Researcher: The target is a bacterial thioredoxin family protein, with this sequence: MNKNKLRIELLLASPPTGKCQKLLNMVESIKDEVDRDVKLDVYFAGSSNTKTPSEGYKKAVRSKRIRIPASFVNGEKFSEKKIPKKEDFINKISQY

The starting antibody Fv, numbered sequentially along each chain, is: VH: EVQLVESGGGLVQPGGSLRLSCAASGFTISGRDMTWVRQAPGKGLEWVSVIYGKGSTYYADSVKGRFTISRHNSKNTLFLQMNSLRAEDTAVYYCARMGINPESHVWGQGTTVTVSS VL: DIQMTQSPSSLSASVGDRVTITCRASQSILQLLNWYQQKPGKAPKLLIFAASKLLTGAPSRFSGSGSGTDFTLTISSLQPEDFATYYCQQYYSTGSYTFGQGTKLEIK

Here is the predicted structure of the unmutated complex.
């Protein structure tokens, strides 16, 4: 049960263009390919959000050094600024 | 409780067609990644095809254009339509759930396809 | 397609031996590699996933290692029930789950 659930959190610019849109598109593709119950939460820098972020997300953002776009897998920061390769993202997911 | 049961294997002539079925119980195949893997007599495992949860399909080069993977969600059944069969397609065909979530891996016991004059 | 090459093709060993089987990928597959055990007349069983993670319930004498192109399955002390054929399998590429040719482990 817990192993089948996956939470992905993205911190993007608003509106998401360039690298942010590329990361969003990649994560949507990953959601469609993995055999997991995926919850995708997208947060926009400088905007309030109505979702409850993970504790790991809150700790990372509190540092004020998170560079956009950023991604988190089950509350653990996975990428910032540079877009990971899709295969690296899937490799990270396989660890959970 | 989780099971996959293949059926539809048999003897068929070269150029013929056959449809394999894989009935799932203990989980629903809707939204899940499902796979066919085959094993020729005395040989190793060969991946054949996958259907992802959203419906995207992929095939090994050796079967592309001849085989079609599909599923029927209300029957909870996976299918492999095999056309233009060749002698080298002779194998035990397994259906499996073998995505990146290791705890959900399950294999059927296989169904035998023999392609021979 | 990513080619997976196992070594050796077959191996004779005695109960209690330490056994090592290797698998090489034609390109980096990160850690996206499974190991399976197959006994005659049976479907394969997953042993190791993500190159090194032991499936719950698998014997602790099995371990996996490697990243990139070179991977190893190790059985630390061979038991009678371990005589089987072992396969590595990559899941790096979308829509491609290629297997190695297999390693048959036989009793000496």
């Amino acid at each position: 049960m817990n192993k089948n659930k996956l939470r992905i959190e993205l911190l993007l610019a608003s509106p998401p263009t360039g690298k942010c849109q590329k990361l969003l598109n990649m994560v949507e593709s990953i959601k469609d390919e993995v055999d997991r119950d995926v919850k995708l939460d997208v947060y926009f820098a400088g905007s309030s959000n109505t979702k409850t972020p993970s504790e790991g997300y809150k700790k990372a953002v509190r540092s004020k050094r998170i560079r956009i776009p950023a991604s988190f897998v089950n509350g653990e920061k996975f990428s910032e600024k540079k877009i990971p390769k899709k295969e690296d993202f899937i490799n990270k997911i396989s660890q959970y | 409780e989780v099971q996959l049961v293949e059926s539809g294997g048999g003897l068929v002539q070269p150029g013929g067609s056959l449809r394999l079925s894989c009935a799932a119980s203990g989980f629903t195949i809707s939204g899940r990644d499902m796979t066919w893997v085959r094993q020729a007599p005395g040989k190793g495992l060969e991946w054949v095809s996958v259907i992802y949860g959203k419906g995207s399909t992929y095939y090994a080069d050796s079967v592309k254009g001849r085989f079609t993977i599909s599923r029927h969600n209300s029957k909870n059944t996976l299918f492999l339509q095999m056309n233009s069969l060749r002698a080298e397609d002779t194998a035990v065909y397994y259906c499996a759930r073998m995505g990146i979530n290791p705890e959900s891996h399950v294999w059927g016991q296989g169904t035998t396809v023999t392609v021979s004059s | 397609d990513i080619q997976m090459t196992q070594s050796p093709s077959s191996l004779s060993a005695s109960v209690g031996d330490r056994v090592t089987i290797t698998c090489r990928a034609s390109q980096s597959i990160l850690q996206l590699l499974n190991w399976y055990q197959q006994k005659p007349g049976k479907a394969p069983k997953l042993l190791i996933f993500a190159a090194s993670k032991l499936l719950t319930g698998a014997p602790s004498r099995f371990s996996g290692s490697g990243s990139g192109t070179d991977f190893t399955l190790t059985i630390s002390s061979l038991q009678p029930e371990d005589f089987a054929t072992y396969y590595c399998q990559q899941y790096y590429s979308t829509g491609s789950y290629t297997f190695g040719q297999g390693t048959k482990l036989e009793i000496k």

Modeller: All structures and changes in binding here come from prediction, not measurement.

Researcher: What does VH Ile100→Val do in CDR-H3?

Modeller: It brings a large predicted loss. Ile100 rests against the target's Val34, Ile90 and Ile93, and the variant has no reliable docking arrangement. Valine is one carbon shorter and may fill this hydrophobic patch less well, at least in this template.

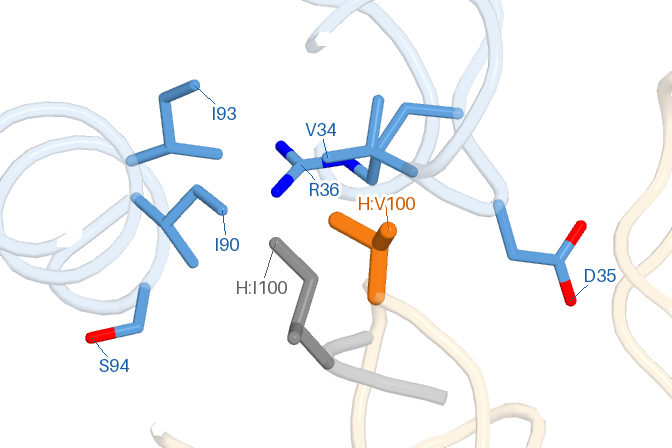
VH Ile100→Val overlaid on the template's pose near target Val34, Ile90 and Ile93, with the old side chain gray, the new one orange and target residues blue. Only one of the repeated predictions is pictured each time, with dashes for its possible hydrogen bonds; the discussion ignores those that don't recur across predictions.

Researcher: And VH Lys54→Asn + Ile100→Leu?

Modeller: That variant is far inferior by the score, and its placement is uncertain. Lys54, in CDR-H2, lies against target Asp32. Asparagine removes the positive charge beside that acid, while leucine branches differently from isoleucine at the hydrophobic patch. Either could be responsible.

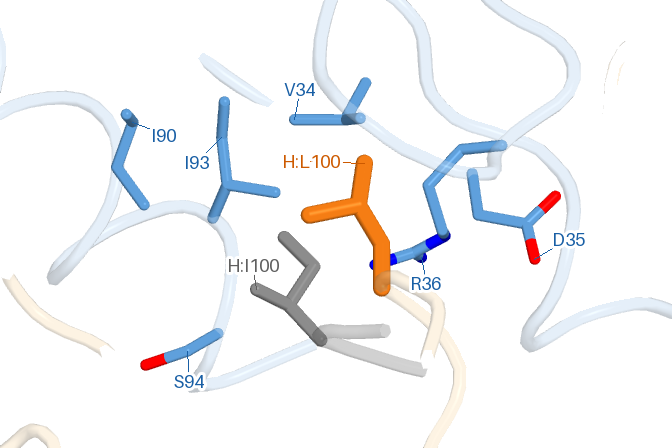
VH Ile100→Leu overlaid on the template's pose near target Val34, Ile90 and Ile93.

Researcher: What about VL Tyr92→Arg in CDR-L3?

Modeller: Computed binding drops sharply, leaving no dependable pose. Tyr92 leans on target Glu87. Arginine might seem a natural partner for an acid, but the ring's flat surface may matter more, and target Lys85 nearby could repel it.

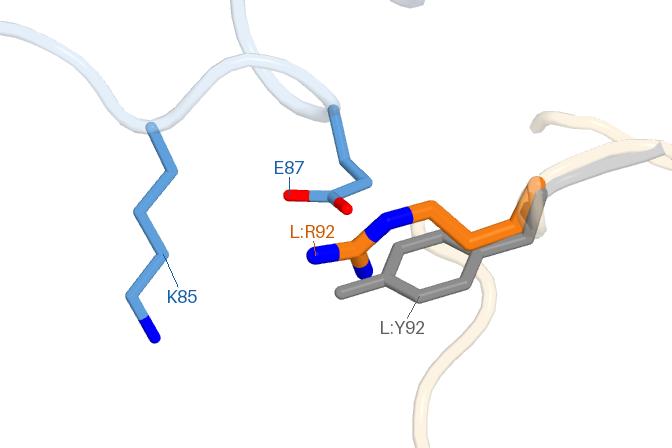
VL Tyr92→Arg overlaid on the template's pose near target Lys85 and Glu87.

Researcher: How does VH Asp33→Leu fare in CDR-H1?

Modeller: It is a predicted gain and becomes the template. Asp33 holds a negative charge close to target Asp35. Leucine keeps the packing, presumably relieves the repulsion, and comes with a backbone hydrogen bond to Asp35. VH Lys54 also gains a backbone hydrogen bond to target Asp32. In exchange, VH Asn101 loses its hydrogen bond to target Asn4, and VH Arg32 and Glu103 stop packing against target Asp35 and Lys3, respectively.

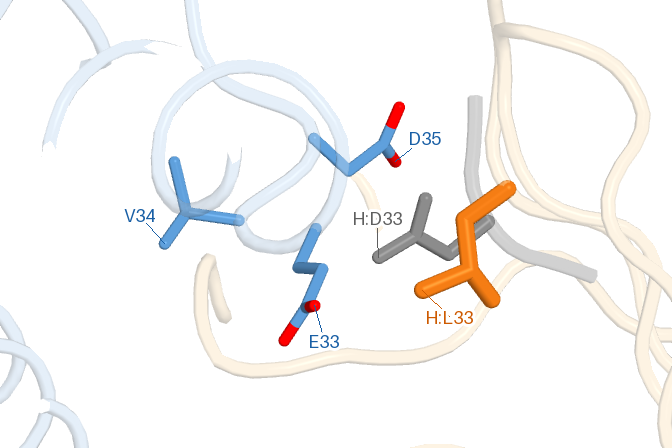
VH Asp33→Leu beside target Glu33, Val34 and Asp35.

Researcher: What does VH Ile100→Val do on this template?

Modeller: Computed binding is essentially unchanged, so isoleucine stays. Valine keeps the contact with target Val34, adds a hydrogen bond between their backbones, and touches Ser94 instead of Ile93. The same mutation was very costly before, so Leu33 seems to make the interface more tolerant here.

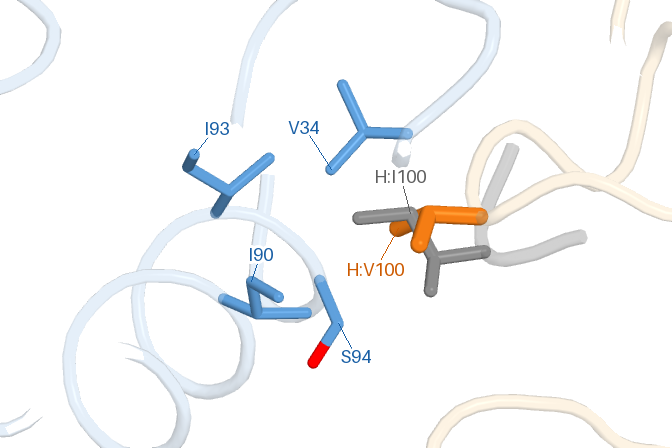
VH Ile100→Val among target Val34, Ile90, Ile93 and Ser94.

Researcher: And VH Lys54→His + Arg97→His?

Modeller: The pair is predicted to destabilize the complex severely, and no convincing pose emerges. In the template, Lys54 contacts target Asp32, and Arg97 in CDR-H3 forms a salt bridge with target Asp35. Histidine is shorter and mostly neutral, so losing that bridge is a plausible cause, though the two mutations cannot be separated.

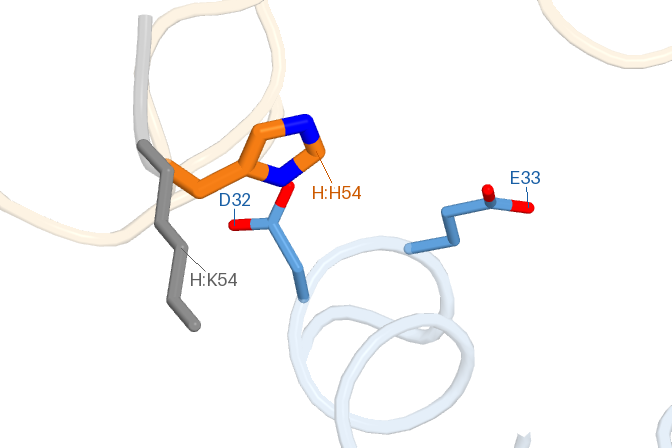
VH Lys54→His overlaid on the template's pose near target Asp32 and Glu33.

Researcher: What happens with VH Arg32→Gln in CDR-H1?

Modeller: It is expected to hurt badly. Arg32 only grazes target Asp35 and Asp37, so direct contacts do not explain why the variant's docking becomes uncertain. Its positive charge may attract these acids from a distance, which glutamine cannot do.

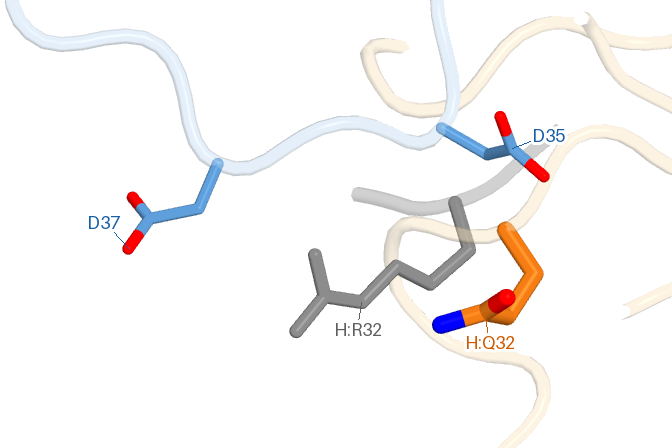
VH Arg32→Gln near target Asp35 and Asp37.

Researcher: How about VH Tyr52→Asn + VL Thr94→Lys?

Modeller: Together they give a large predicted loss, with no trustworthy pose. Both original residues meet target Glu33: Tyr52 lies against it from CDR-H2, and Thr94 hydrogen-bonds to it from CDR-L3. Asparagine gives up the ring, while lysine may be too long or too near target Lys86. Either could disrupt this shared contact.

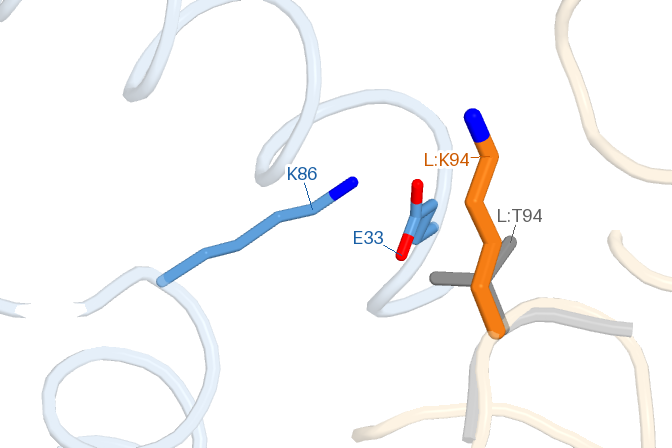
VL Thr94→Lys overlaid on the template's pose near target Glu33 and Lys86.

Researcher: And VL Leu30→Asn + Lys53→Leu?

Modeller: Computed binding goes far down, and the Fv cannot be placed reliably. Leu30, in CDR-L1, covers Glu87, Asp88 and Asn91 on a target helix, and Lys53, in CDR-L2, touches Gln95 further along. One site turns polar and the other loses its charge; their individual costs are unknown.

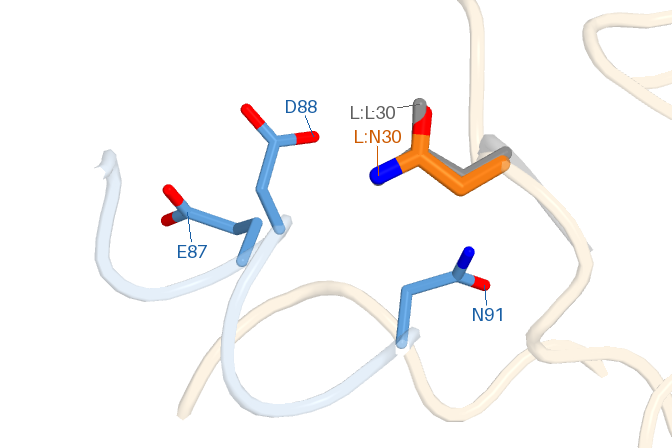
VL Leu30→Asn overlaid on the template's pose near target Glu87, Asp88 and Asn91.

Researcher: What does VL Phe49→Tyr do in the framework?

Modeller: It is about level by the score, so the template stands. Phe49 just brushes target Ser94. Tyrosine hydrogen-bonds to target Lys3, and VH Asn101 regains its bond to target Asn4. Such bonds may merely replace those the groups would make with water.

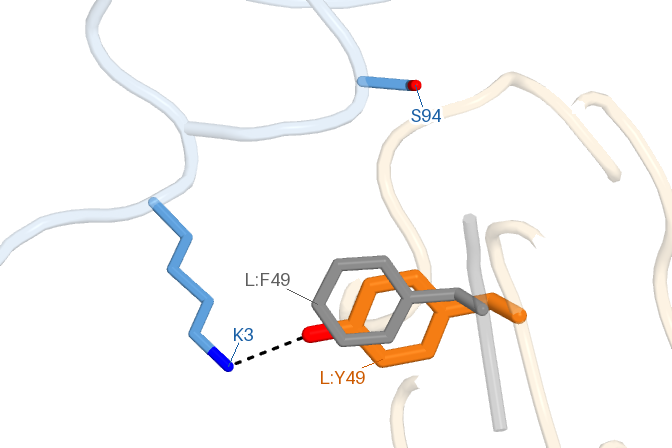
VL Phe49→Tyr near target Lys3 and Ser94.

Researcher: What about VL Leu30→Ala?

Modeller: That is expected to hurt greatly, and the pose becomes doubtful. A methyl group is unlikely to span target Glu87, Asp88 and Asn91 as leucine does. This single mutation suggests that nonpolar bulk matters here, even against polar residues.

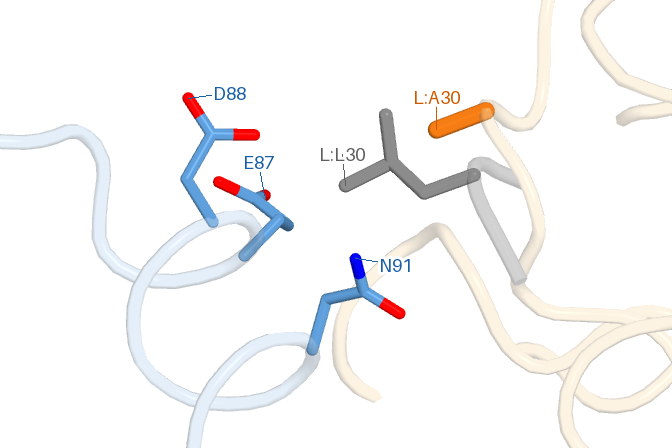
VL Leu30→Ala beside target Glu87, Asp88 and Asn91.

Researcher: How does VH Lys54→Ser + Glu103→Tyr turn out?

Modeller: The variant is superior by the score, and both mutations enter the template. Ser54 keeps the backbone hydrogen bond to target Asp32 and adds another through its hydroxyl, so a positive charge appears dispensable there. In CDR-H3, Glu103 hardly reaches target Asn4, whereas Tyr103 nestles against target Lys3, Arg36 and Tyr96 and hydrogen-bonds to the Tyr96 backbone. VH Asn101 also recovers its bond to target Asn4 and touches Asp35, while VH Ile100 leaves target Ile93. Either mutation, or both, could supply the gain.

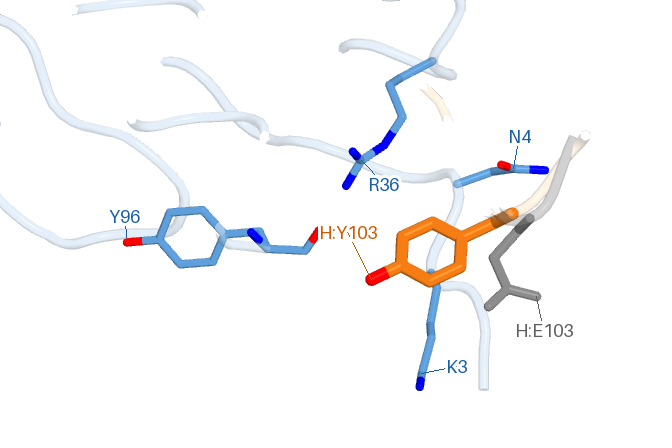
VH Glu103→Tyr among target Lys3, Asn4, Arg36 and Tyr96.

Researcher: And VH Ile100→Asn + VL Lys53→Tyr?

Modeller: The predicted loss is large, with no credible docking. Ile100 now touches target Val34 and Ile90, nonpolar neighbours that would poorly satisfy an amide. Tyrosine also replaces a flexible, charged side chain beside target Gln95 with a bulky ring, so the cause remains ambiguous.

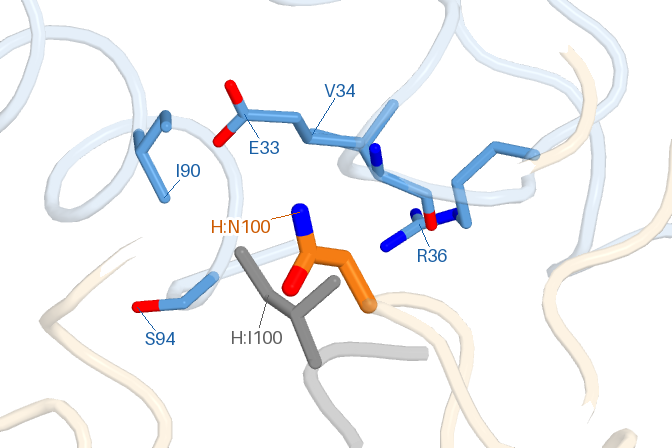
VH Ile100→Asn overlaid on the template's pose near target Val34 and Ile90.

Researcher: What about VL Gln31→His in CDR-L1?

Modeller: It is predicted to destabilize the complex strongly, leaving the pose unresolved. Gln31 hydrogen-bonds to target Asn91 and Gln95, with a further backbone bond to Asn91. Histidine's rigid ring probably cannot reproduce the reach and geometry of that amide.

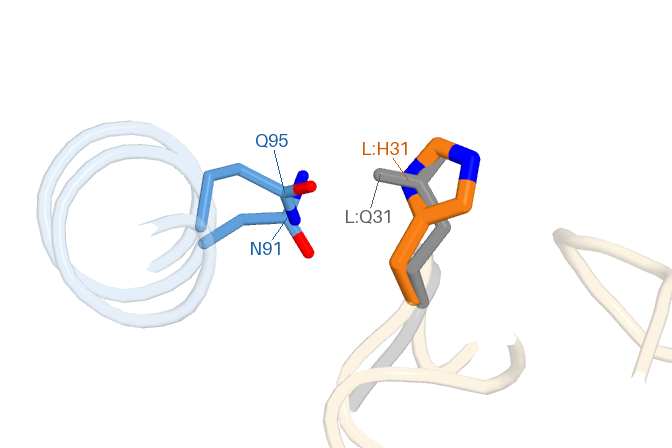
VL Gln31→His overlaid on the template's pose near target Asn91 and Gln95.

Researcher: And VH His105→Tyr in CDR-H3?

Modeller: Computed binding goes up, and the mutation is kept. Neither residue touches the target consistently, so direct contacts do not explain the gain. VH Tyr103 picks up target Asn4 while VH Ile100 loses target Ile90, suggesting that the loop settles differently.

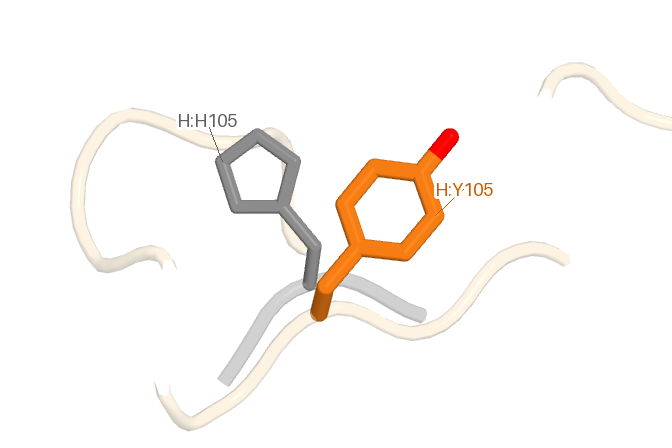
VH His105→Tyr, with no target residue close enough to be drawn.

Researcher: Which design is best overall?

Modeller: The one carrying VH Asp33→Leu + Lys54→Ser + Glu103→Tyr + His105→Tyr. It is far superior to the start by the score, and its interface is predicted with confidence.

Its sequence is: VH: EVQLVESGGGLVQPGGSLRLSCAASGFTISGRLMTWVRQAPGKGLEWVSVIYGSGSTYYADSVKGRFTISRHNSKNTLFLQMNSLRAEDTAVYYCARMGINPYSYVWGQGTTVTVSS VL: DIQMTQSPSSLSASVGDRVTITCRASQSILQLLNWYQQKPGKAPKLLIFAASKLLTGAPSRFSGSGSGTDFTLTISSLQPEDFATYYCQQYYSTGSYTFGQGTKLEIK

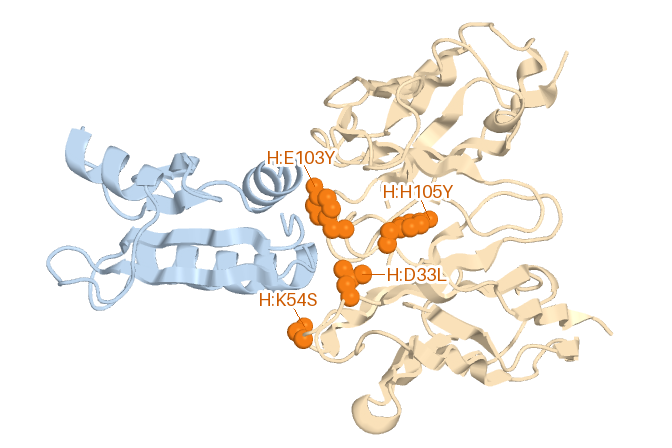
The final complex, with the target pale blue, the binder pale orange and side chains that differ from the start as orange spheres.

Researcher: What does this target want from a binder?

Modeller: Along the target's acidic stretch from Asp32 to Asp35, the predictions favor uncharged leucine at VH 33 and arginines at VH 32 and 97. The best design also offers hydrogen bonds from VH Ser54 and VL Thr94, and a ring from VH Tyr52.

Around the target's Lys3, Asn4, Arg36 and Tyr96, they favor VH Asn101's amide and VH Tyr103's ring, with VH Tyr105 apparently helping indirectly. A beta-branched hydrophobic residue remains the safest choice at VH 100, although its contacts fade in the final model.

Along the target helix from Glu87 to Gln95, they favor bulk at VL Leu30, an aromatic ring at VL Tyr92 and a hydrogen-bonding amide at VL Gln31, with VL Leu32 and Lys53 adding packing.

They argue against an acid beside target Asp35, against trading close packing for a seemingly complementary charge, and against assuming that a residue with little contact is expendable.